Q: The target is a DUF192 domain-containing protein from Acetoanaerobium.

Target sequence: MKLQNSKGKIIIDDLEIYDTFLKRLKGLMFKNEIPNSYAVLITPCSSIHTFFMKFEIGVIYLDKDNTVVKFTSSMKPFRLGPFVKQASKVIEYDSKKTTIELKKGDKLYLI

Starting nanobody, numbered sequentially along the chain: EVQLVESGGGLVQAGGSLRLSCVASGISLDFSVNAWYRQPPGNERDWVATIIDKNISSADSVKGRFTVSRDNAKNTLYLQMNSLEPEDTATYYCWDNQSQIWGQGTLVTVSS

Predicted structure:
Amino acid sequence: MKLQNSKGKIIIDDLEIYDTFLKRLKGLMFKNEIPNSYAVLITPCSSIHTFFMKFEIGVIYLDKDNTVVKFTSSMKPFRLGPFVKQASKVIEYDSKKTTIELKKGDKLYLI
Amino acid sequence: EVQLVESGGGLVQAGGSLRLSCVASGISLDFSVNAWYRQPPGNERDWVATIIDKNISSADSVKGRFTVSRDNAKNTLYLQMNSLEPEDTATYYCWDNQSQIWGQGTLVTVSS
């Protein structure tokens, strides 16, 4: 799948859905790297951590309508993220390989 | 109801050792990510150590001195603290990723 902004720009070319118990629990832990323009969408999800991560991630918090409710452009390994009450999904990508600029209220599309 | 209950804190002299326990009820710690945090007086909570399965990691300030472990049969997370220093004085909290729950904390005071 791809992630598209409201202006029609593809901001992630390869989006993988993590919706099973083990995939949601493990996320990207222990992975040495992920590609440029690759992300995982974790659903349901309202909070994340970066324990056992090997690279910095950007974190996009989405509500049920895929509207951005919080955006963290870079988060270091071994950190706790906030609990985001309005979020039902979270997208994680490598913040050093992929540059994304978003603000609260932006609408995103999975295509 | 999910609960985490820490115990084993107390007053200890510098150079001493303590083992903290965190007993979980209402949820199994198996397969989960668990962590210890500490809050020094008047300060923010700081990460201490984290465990998932056989993988452990700890903060640089406690490496070689503190060891996290888990006994799944007893549903208990442990923190073995050795070579304690006055700077280790804090309230120690356990955390569970699956439930997103913190314990109430156990106080450790290290005197010189």
């Amino acid at each position: 799948m791809k992630l598209q902004n409201s202006k029609g720009k593809i901001i992630i070319d390869d989006l993988e859905i993590y919706d099973t118990f083990l995939k949601r629990l493990k996320g990207l832990m222990f992975k040495n790297e992920i590609p440029n323009s690759y992300a995982v969408l974790i659903t349901p999800c309202s909070s994340i951590h970066t324990f056992f991560m090997k690279f910095e991630i950007g974190v996009i918090y989405l509500d049920k309508d895929n509207t951005v409710v919080k955006f963290t452009s870079s988060m270091k390994p071994f950190r706790l993220g906030p609990f985001v009450k309005q979020a039902s999904k979270v997208i994680e990508y490598d913040s050093k390989k992929t540059t994304i600029e978003l603000k609260k209220g932006d609408k995103l599309y999975l295509i | 109801e999910v609960q985490l209950v820490e115990s084993g804190g107390g007053l200890v002299q510098a150079g001493g050792s303590l083992r903290l326990s965190c007993v979980a009820s209402g949820i199994s710690l198996d397969f989960s990510v668990n962590a210890w945090y500490r809050q020094p007086p008047g300060n923010e909570r700081d990460w201490v150590a984290t465990i998932i399965d056989k993988n452990i990691s700890s903060a640089d300030s406690v490496k070689g001195r503190f060891t996290v472990s888990r006994d799944n049969a007893k549903n208990t997370l442990y923190l073995q603290m050795n070579s304690l220093e006055p700077e280790d004085t804090a309230t120690y909290y356990c955390w569970d990723n699956q439930s997103q729950i913190w314990g109430q904390g156990t106080l450790v005071t290290v005197s010189s």

A: None of these binders has been made or assayed, so all structures and effects on binding are predictions.

Q: What does I52Y do?

A: It brings a large predicted gain and becomes the parent sequence. In the binder's CDR2, Ile52 rests against the target's Met29, Phe30 and Phe52, and tyrosine keeps the same partners. Its broad ring probably covers this sulfur-containing, aromatic loop surface better than a short branched chain does.

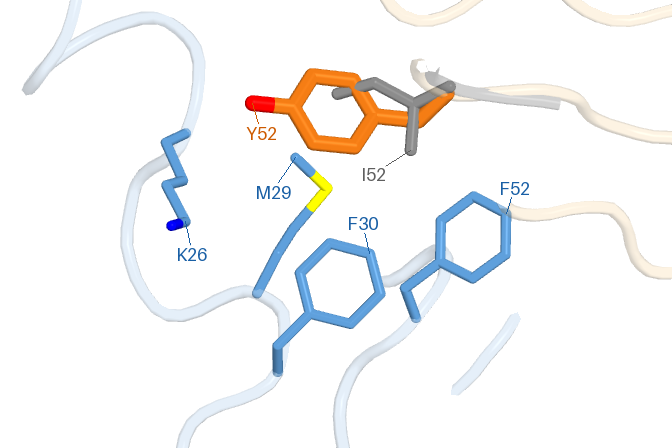
I52Y by the target's Lys26, Met29, Phe30 and Phe52, with the old side chain gray, the new one orange and target residues blue. The close-ups each come from a single predicted structure, whose polar contacts are dashed; the text follows the consensus of the predictions, so the two can differ.

Q: How about S57Y, also in CDR2?

A: Predicted affinity falls, so Ser57 stays. Both side chains touch the target's Phe78, but with tyrosine the binder's framework Trp47 loses its own contact with that residue. The added ring may crowd out an existing interaction.

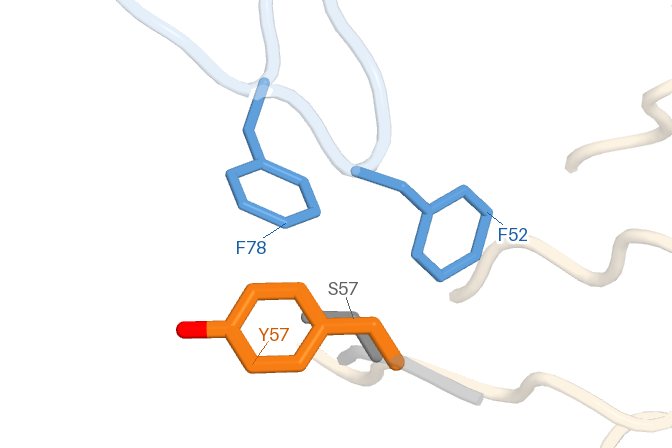
S57Y with the target's Phe52 and Phe78.

Q: What happens with I51P, Y52M and I56T together?

A: The variant is far less likely to bind, by the model, and is dropped. No reliable binding pose emerges. In the parent, these CDR2 positions differ in role: Ile51 and Ile56 only graze the target's Phe52, while Tyr52 lies against Met29, Phe30 and Phe52. Losing the ring could matter, as could proline's backbone constraint, but their effects cannot be separated.

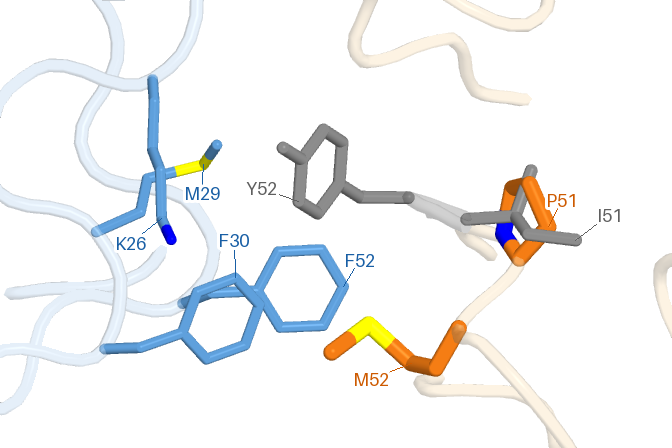
Y52M and I51P laid onto the parent's pose, near the target's Lys26, Met29, Phe30 and Phe52.

Q: And the combination of D30E, Y52I and Q100N?

A: The calculation strongly disfavors it, and the parent stands. Beforehand, the binder's Asp30 in CDR1 has no stable partner, Tyr52 covers its hydrophobic patch, and Gln100 in CDR3 hydrogen-bonds to the target's Ser47. Afterward, the model cannot place the binder with confidence. Undoing the favorable tyrosine plausibly contributes, though the other substitutions may too.

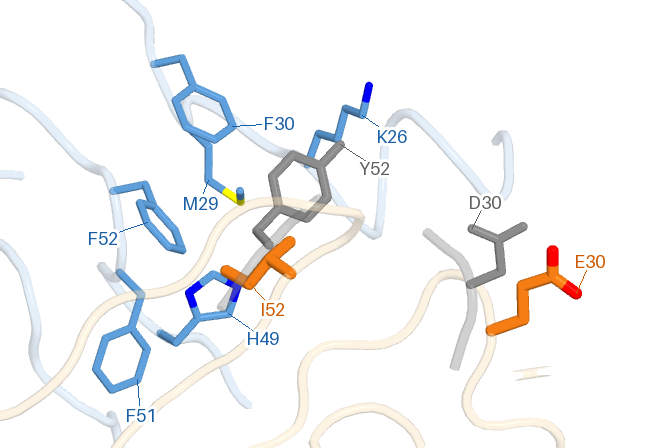
Y52I and D30E with the target's Lys26, Met29, Phe30, His49, Phe51 and Phe52.

Q: How does T50I fare?

A: It underperforms in silico and is set aside. Thr50 in CDR2 sits against the target's Phe51 and Phe52, and isoleucine reaches Phe78 as well. An extra hydrophobic contact sounds helpful, but the space among these rings may be too tight for a larger residue.

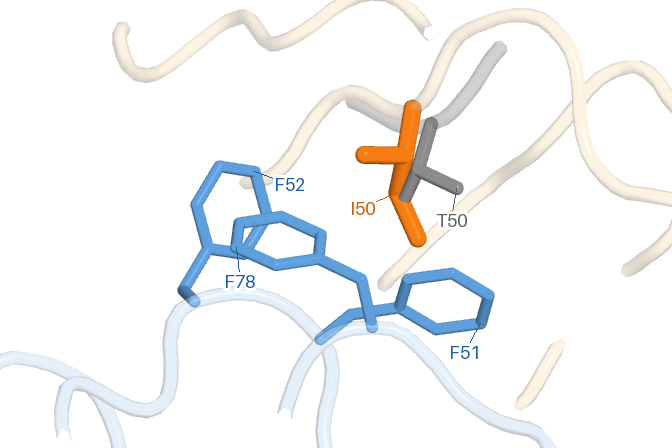
T50I among the target's Phe51, Phe52 and Phe78.

Q: What comes of Y52L, N55L and S57G?

A: A large predicted loss, so none is kept. The parent's Tyr52 meets the target's Met29, Phe30 and Phe52, Asn55 meets Phe30 and Phe52, and Ser57 meets Phe78. The variant has no dependable pose. Removing the ring and adding a flexible glycine might unsettle CDR2, but no single substitution can be blamed.

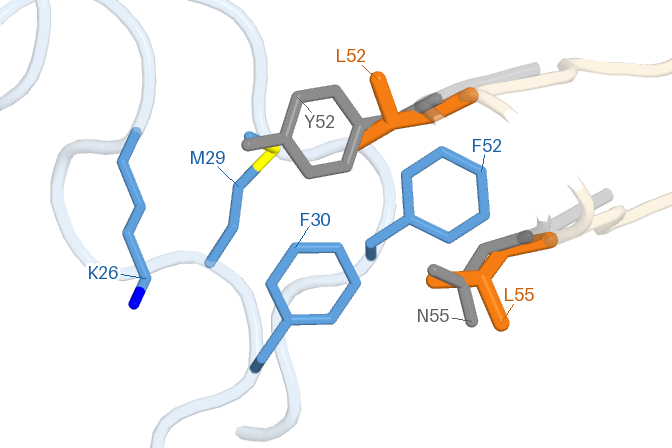
Y52L and N55L beside the target's Lys26, Met29, Phe30 and Phe52.

Q: What about N97L, in CDR3?

A: Predicted affinity drops sharply, and the parent is unchanged. Asn97 both touches and hydrogen-bonds to the target's His49, whereas the leucine variant finds no convincing pose. Leucine's side chain cannot make that bond, and its nonpolar bulk may fit poorly beside the histidine.

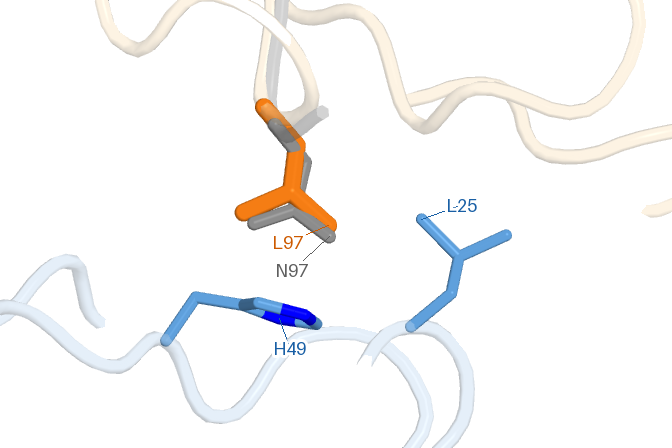
N97L with the target's Leu25 and His49.

Q: What is the effect of T50S?

A: The calculation disfavors it, leaving Thr50 in place. Serine still touches the target's Phe51 and Phe52 and keeps the hydroxyl, but it lacks threonine's methyl group. With isoleucine also worse, the likely explanation is a snug fit that threonine fills well.

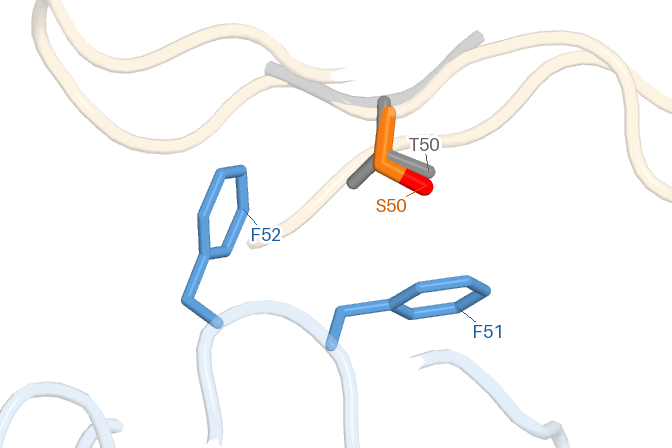
T50S against the target's Phe51 and Phe52.

Q: And S57P?

A: This variant is much less likely to bind, by the model, and is discarded. Ser57 contacts the target's Phe78, but with proline the binder's placement becomes uncertain. Proline removes a backbone hydrogen-bond donor and restricts the chain, which may distort this end of CDR2.

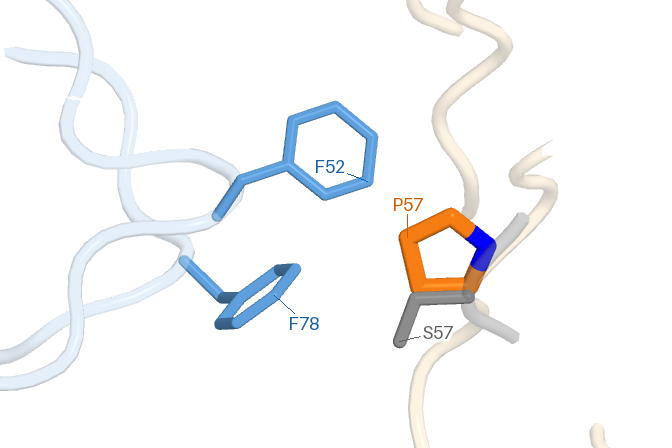
S57P near the target's Phe52 and Phe78.

Q: What does N97S do?

A: It outperforms the parent by a wide margin in silico and replaces it. Asparagine's hydrogen bond to the target's His49 disappears, and serine only brushes His49 and Leu25. Meanwhile the binder's Phe31 gains a contact with Leu22 in the target's helix. That hydrogen bond thus appears dispensable, and a smaller residue may let the binder settle closer.

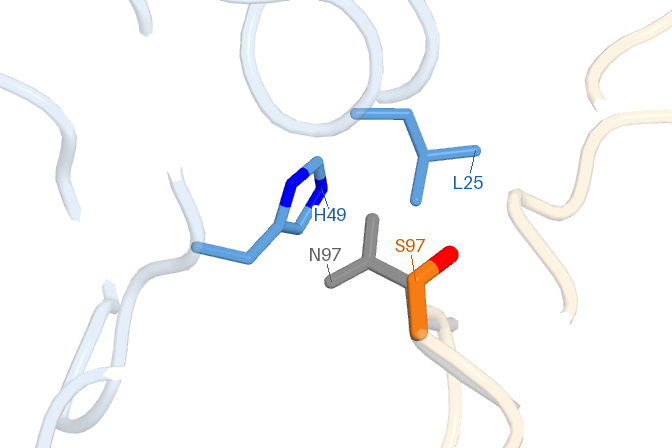
N97S with the target's Leu25 and His49.

Q: How do I56A, S57A and Q100N fare together?

A: Predicted affinity rises, and all three enter the parent sequence. Binder position 56 still skims the target's Phe52, position 57 still touches Phe78, and Asn100 preserves the hydrogen bond to Ser47. The contacts do not explain the gain or single out a substitution. Q100N also appeared in a disfavored combination, which shows how little a group reveals about one member.

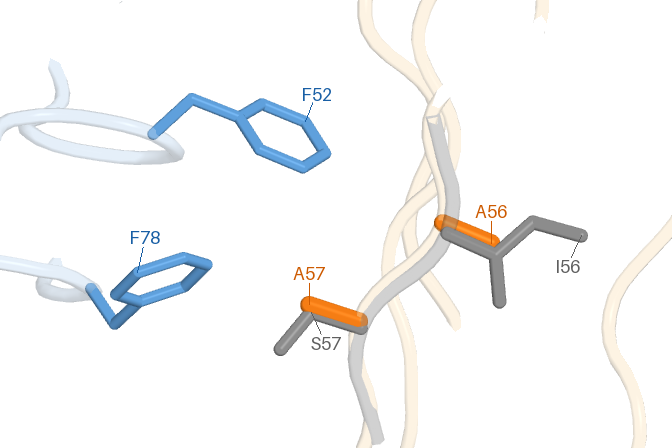
S57A and I56A near the target's Phe52 and Phe78.

Q: What about F31Y, in CDR1?

A: Predicted affinity is about level, so Phe31 remains. Either ring lies against Phe21 and Leu22 of the target's helix. The shared aromatic surface seems to do the work, with no evident benefit from a hydroxyl.

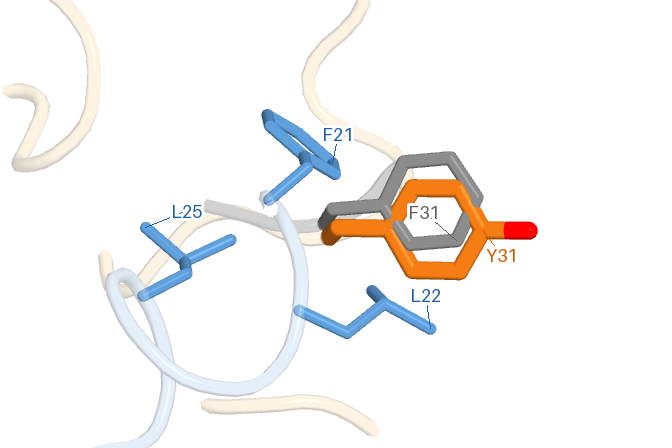
F31Y by the target's Phe21, Leu22 and Leu25.

Q: What happens with T50L?

A: There is a large predicted loss, and threonine is retained. Like isoleucine, leucine adds the target's Phe78 to the existing contacts with Phe51 and Phe52. The binder's Val33 picks up Phe52 and its Gln98 picks up Phe21, but its Ala35 and Tyr37 both lose Phe51, and Tyr37 also loses Leu80. The bulkier residue seems to lever the framework face away from the target.

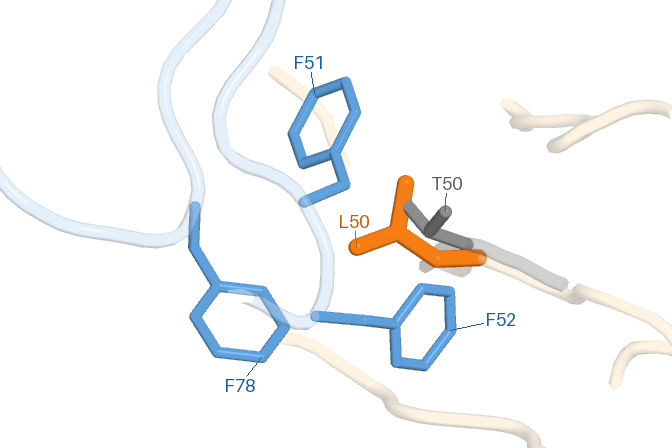
T50L among the target's Phe51, Phe52 and Phe78.

Q: And N55H?

A: The calculation shows no real preference, and the parent keeps Asn55. Histidine touches the target's Phe30 and Phe52 just as asparagine does. Both have flat, polar ends, which may lie against these rings about equally well.

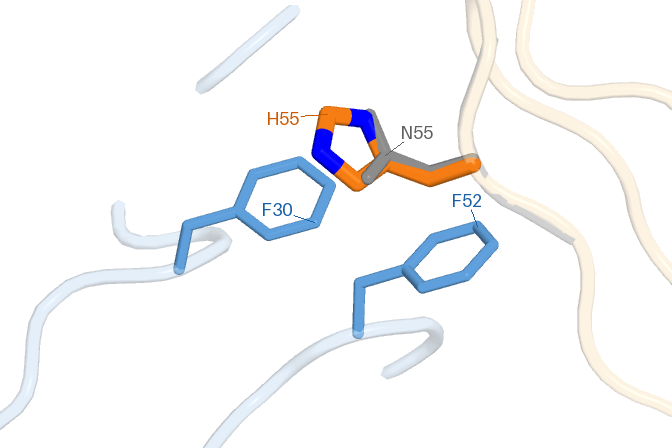
N55H with the target's Phe30 and Phe52.

Q: How does S97L turn out?

A: It underperforms badly in silico, so Ser97 stays. Where serine just grazes the target's His49, leucine presses on both His49 and Leu25. However, the binder's Val33 loses His49 and Phe51, and its Ala35 loses Phe51. Leucine may act as a wedge, consistent with serine being favored over both larger residues tried here.

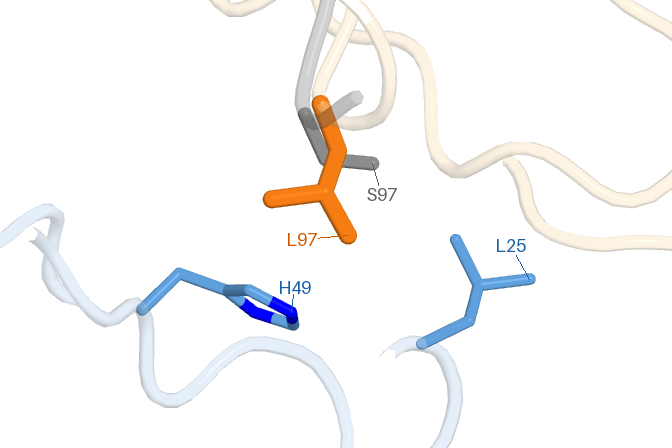
S97L beside the target's Leu25 and His49.

Q: What does V33L do?

A: The variant is less likely to bind, by the model, and is not adopted. Val33 in CDR1 contacts the target's Met29, His49 and Phe51, and leucine adds Phe52. The binder's Ala57 also gains Phe52 and its Gln98 gains Phe21, but its Ala35 loses Phe51 and its Asn100 loses the hydrogen bond to Ser47. The longer side chain probably shifts the binder into a poorer fit.

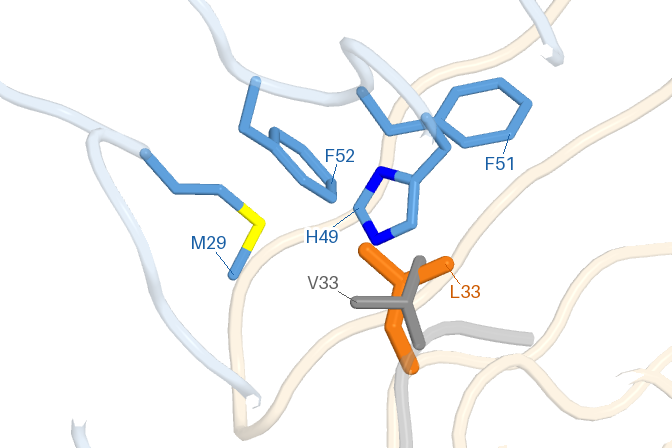
V33L with the target's Met29, His49, Phe51 and Phe52.

Q: And D30S?

A: Predicted affinity is essentially unchanged, and Asp30 is kept. Neither side chain makes a lasting contact with the target, which probably explains why removing the charge matters so little.

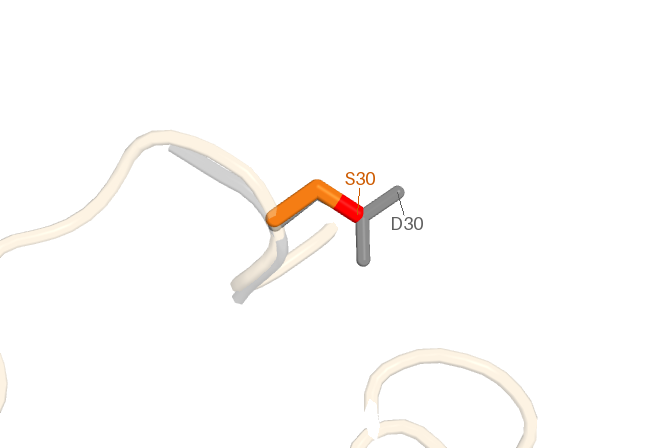
D30S, with no target residue close enough to be drawn.

Q: Which design is best overall?

A: The parent sequence carrying I52Y, I56A, S57A, N97S and Q100N. It shows a large predicted gain over the starting nanobody, and its interface is modelled with confidence.

Final sequence: EVQLVESGGGLVQAGGSLRLSCVASGISLDFSVNAWYRQPPGNERDWVATIYDKNAASADSVKGRFTVSRDNAKNTLYLQMNSLEPEDTATYYCWDSQSNIWGQGTLVTVSS

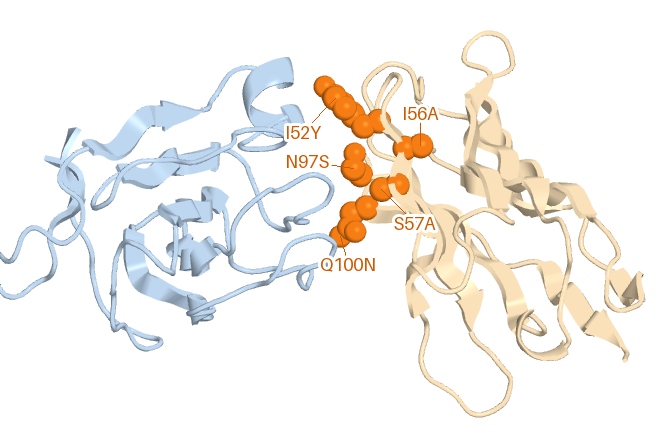
The whole final complex, with the target pale blue, the binder pale orange and side chains that differ from the start as orange spheres.

Q: What does this target want from a binder?

A: The predictions favor a close fit to a largely aromatic, hydrophobic surface. The binder's Val33, Ala35, Tyr37, Trp47, Thr50 and Trp95 surround the target's Phe51. Tyr37, Trp95 and Trp102 cover Leu80, while Trp47 and Ala57 meet Phe78. Of the residues around Phe51, only Val33 and Thr50 are varied, and both are favored as they are, compact and branched.

Rings suit binder position 52, where tyrosine meets the target's Met29, Phe30 and Phe52, and position 31, where phenylalanine or tyrosine meets the helix. The calculation prefers a small residue at 97, and serine or alanine appears to suit 57. Position 55 accepts asparagine or histidine, position 30 accepts aspartate or serine, and an amide side chain at 100 supplies a hydrogen bond to the target's Ser47.

The predictions argue against leucine at binder positions 33, 50 and 97, isoleucine or serine at 50, and tyrosine or proline at 57. Added bulk at these sites often makes a new contact while costing existing ones, so the model favors side chains that fill the available room without displacing their neighbors.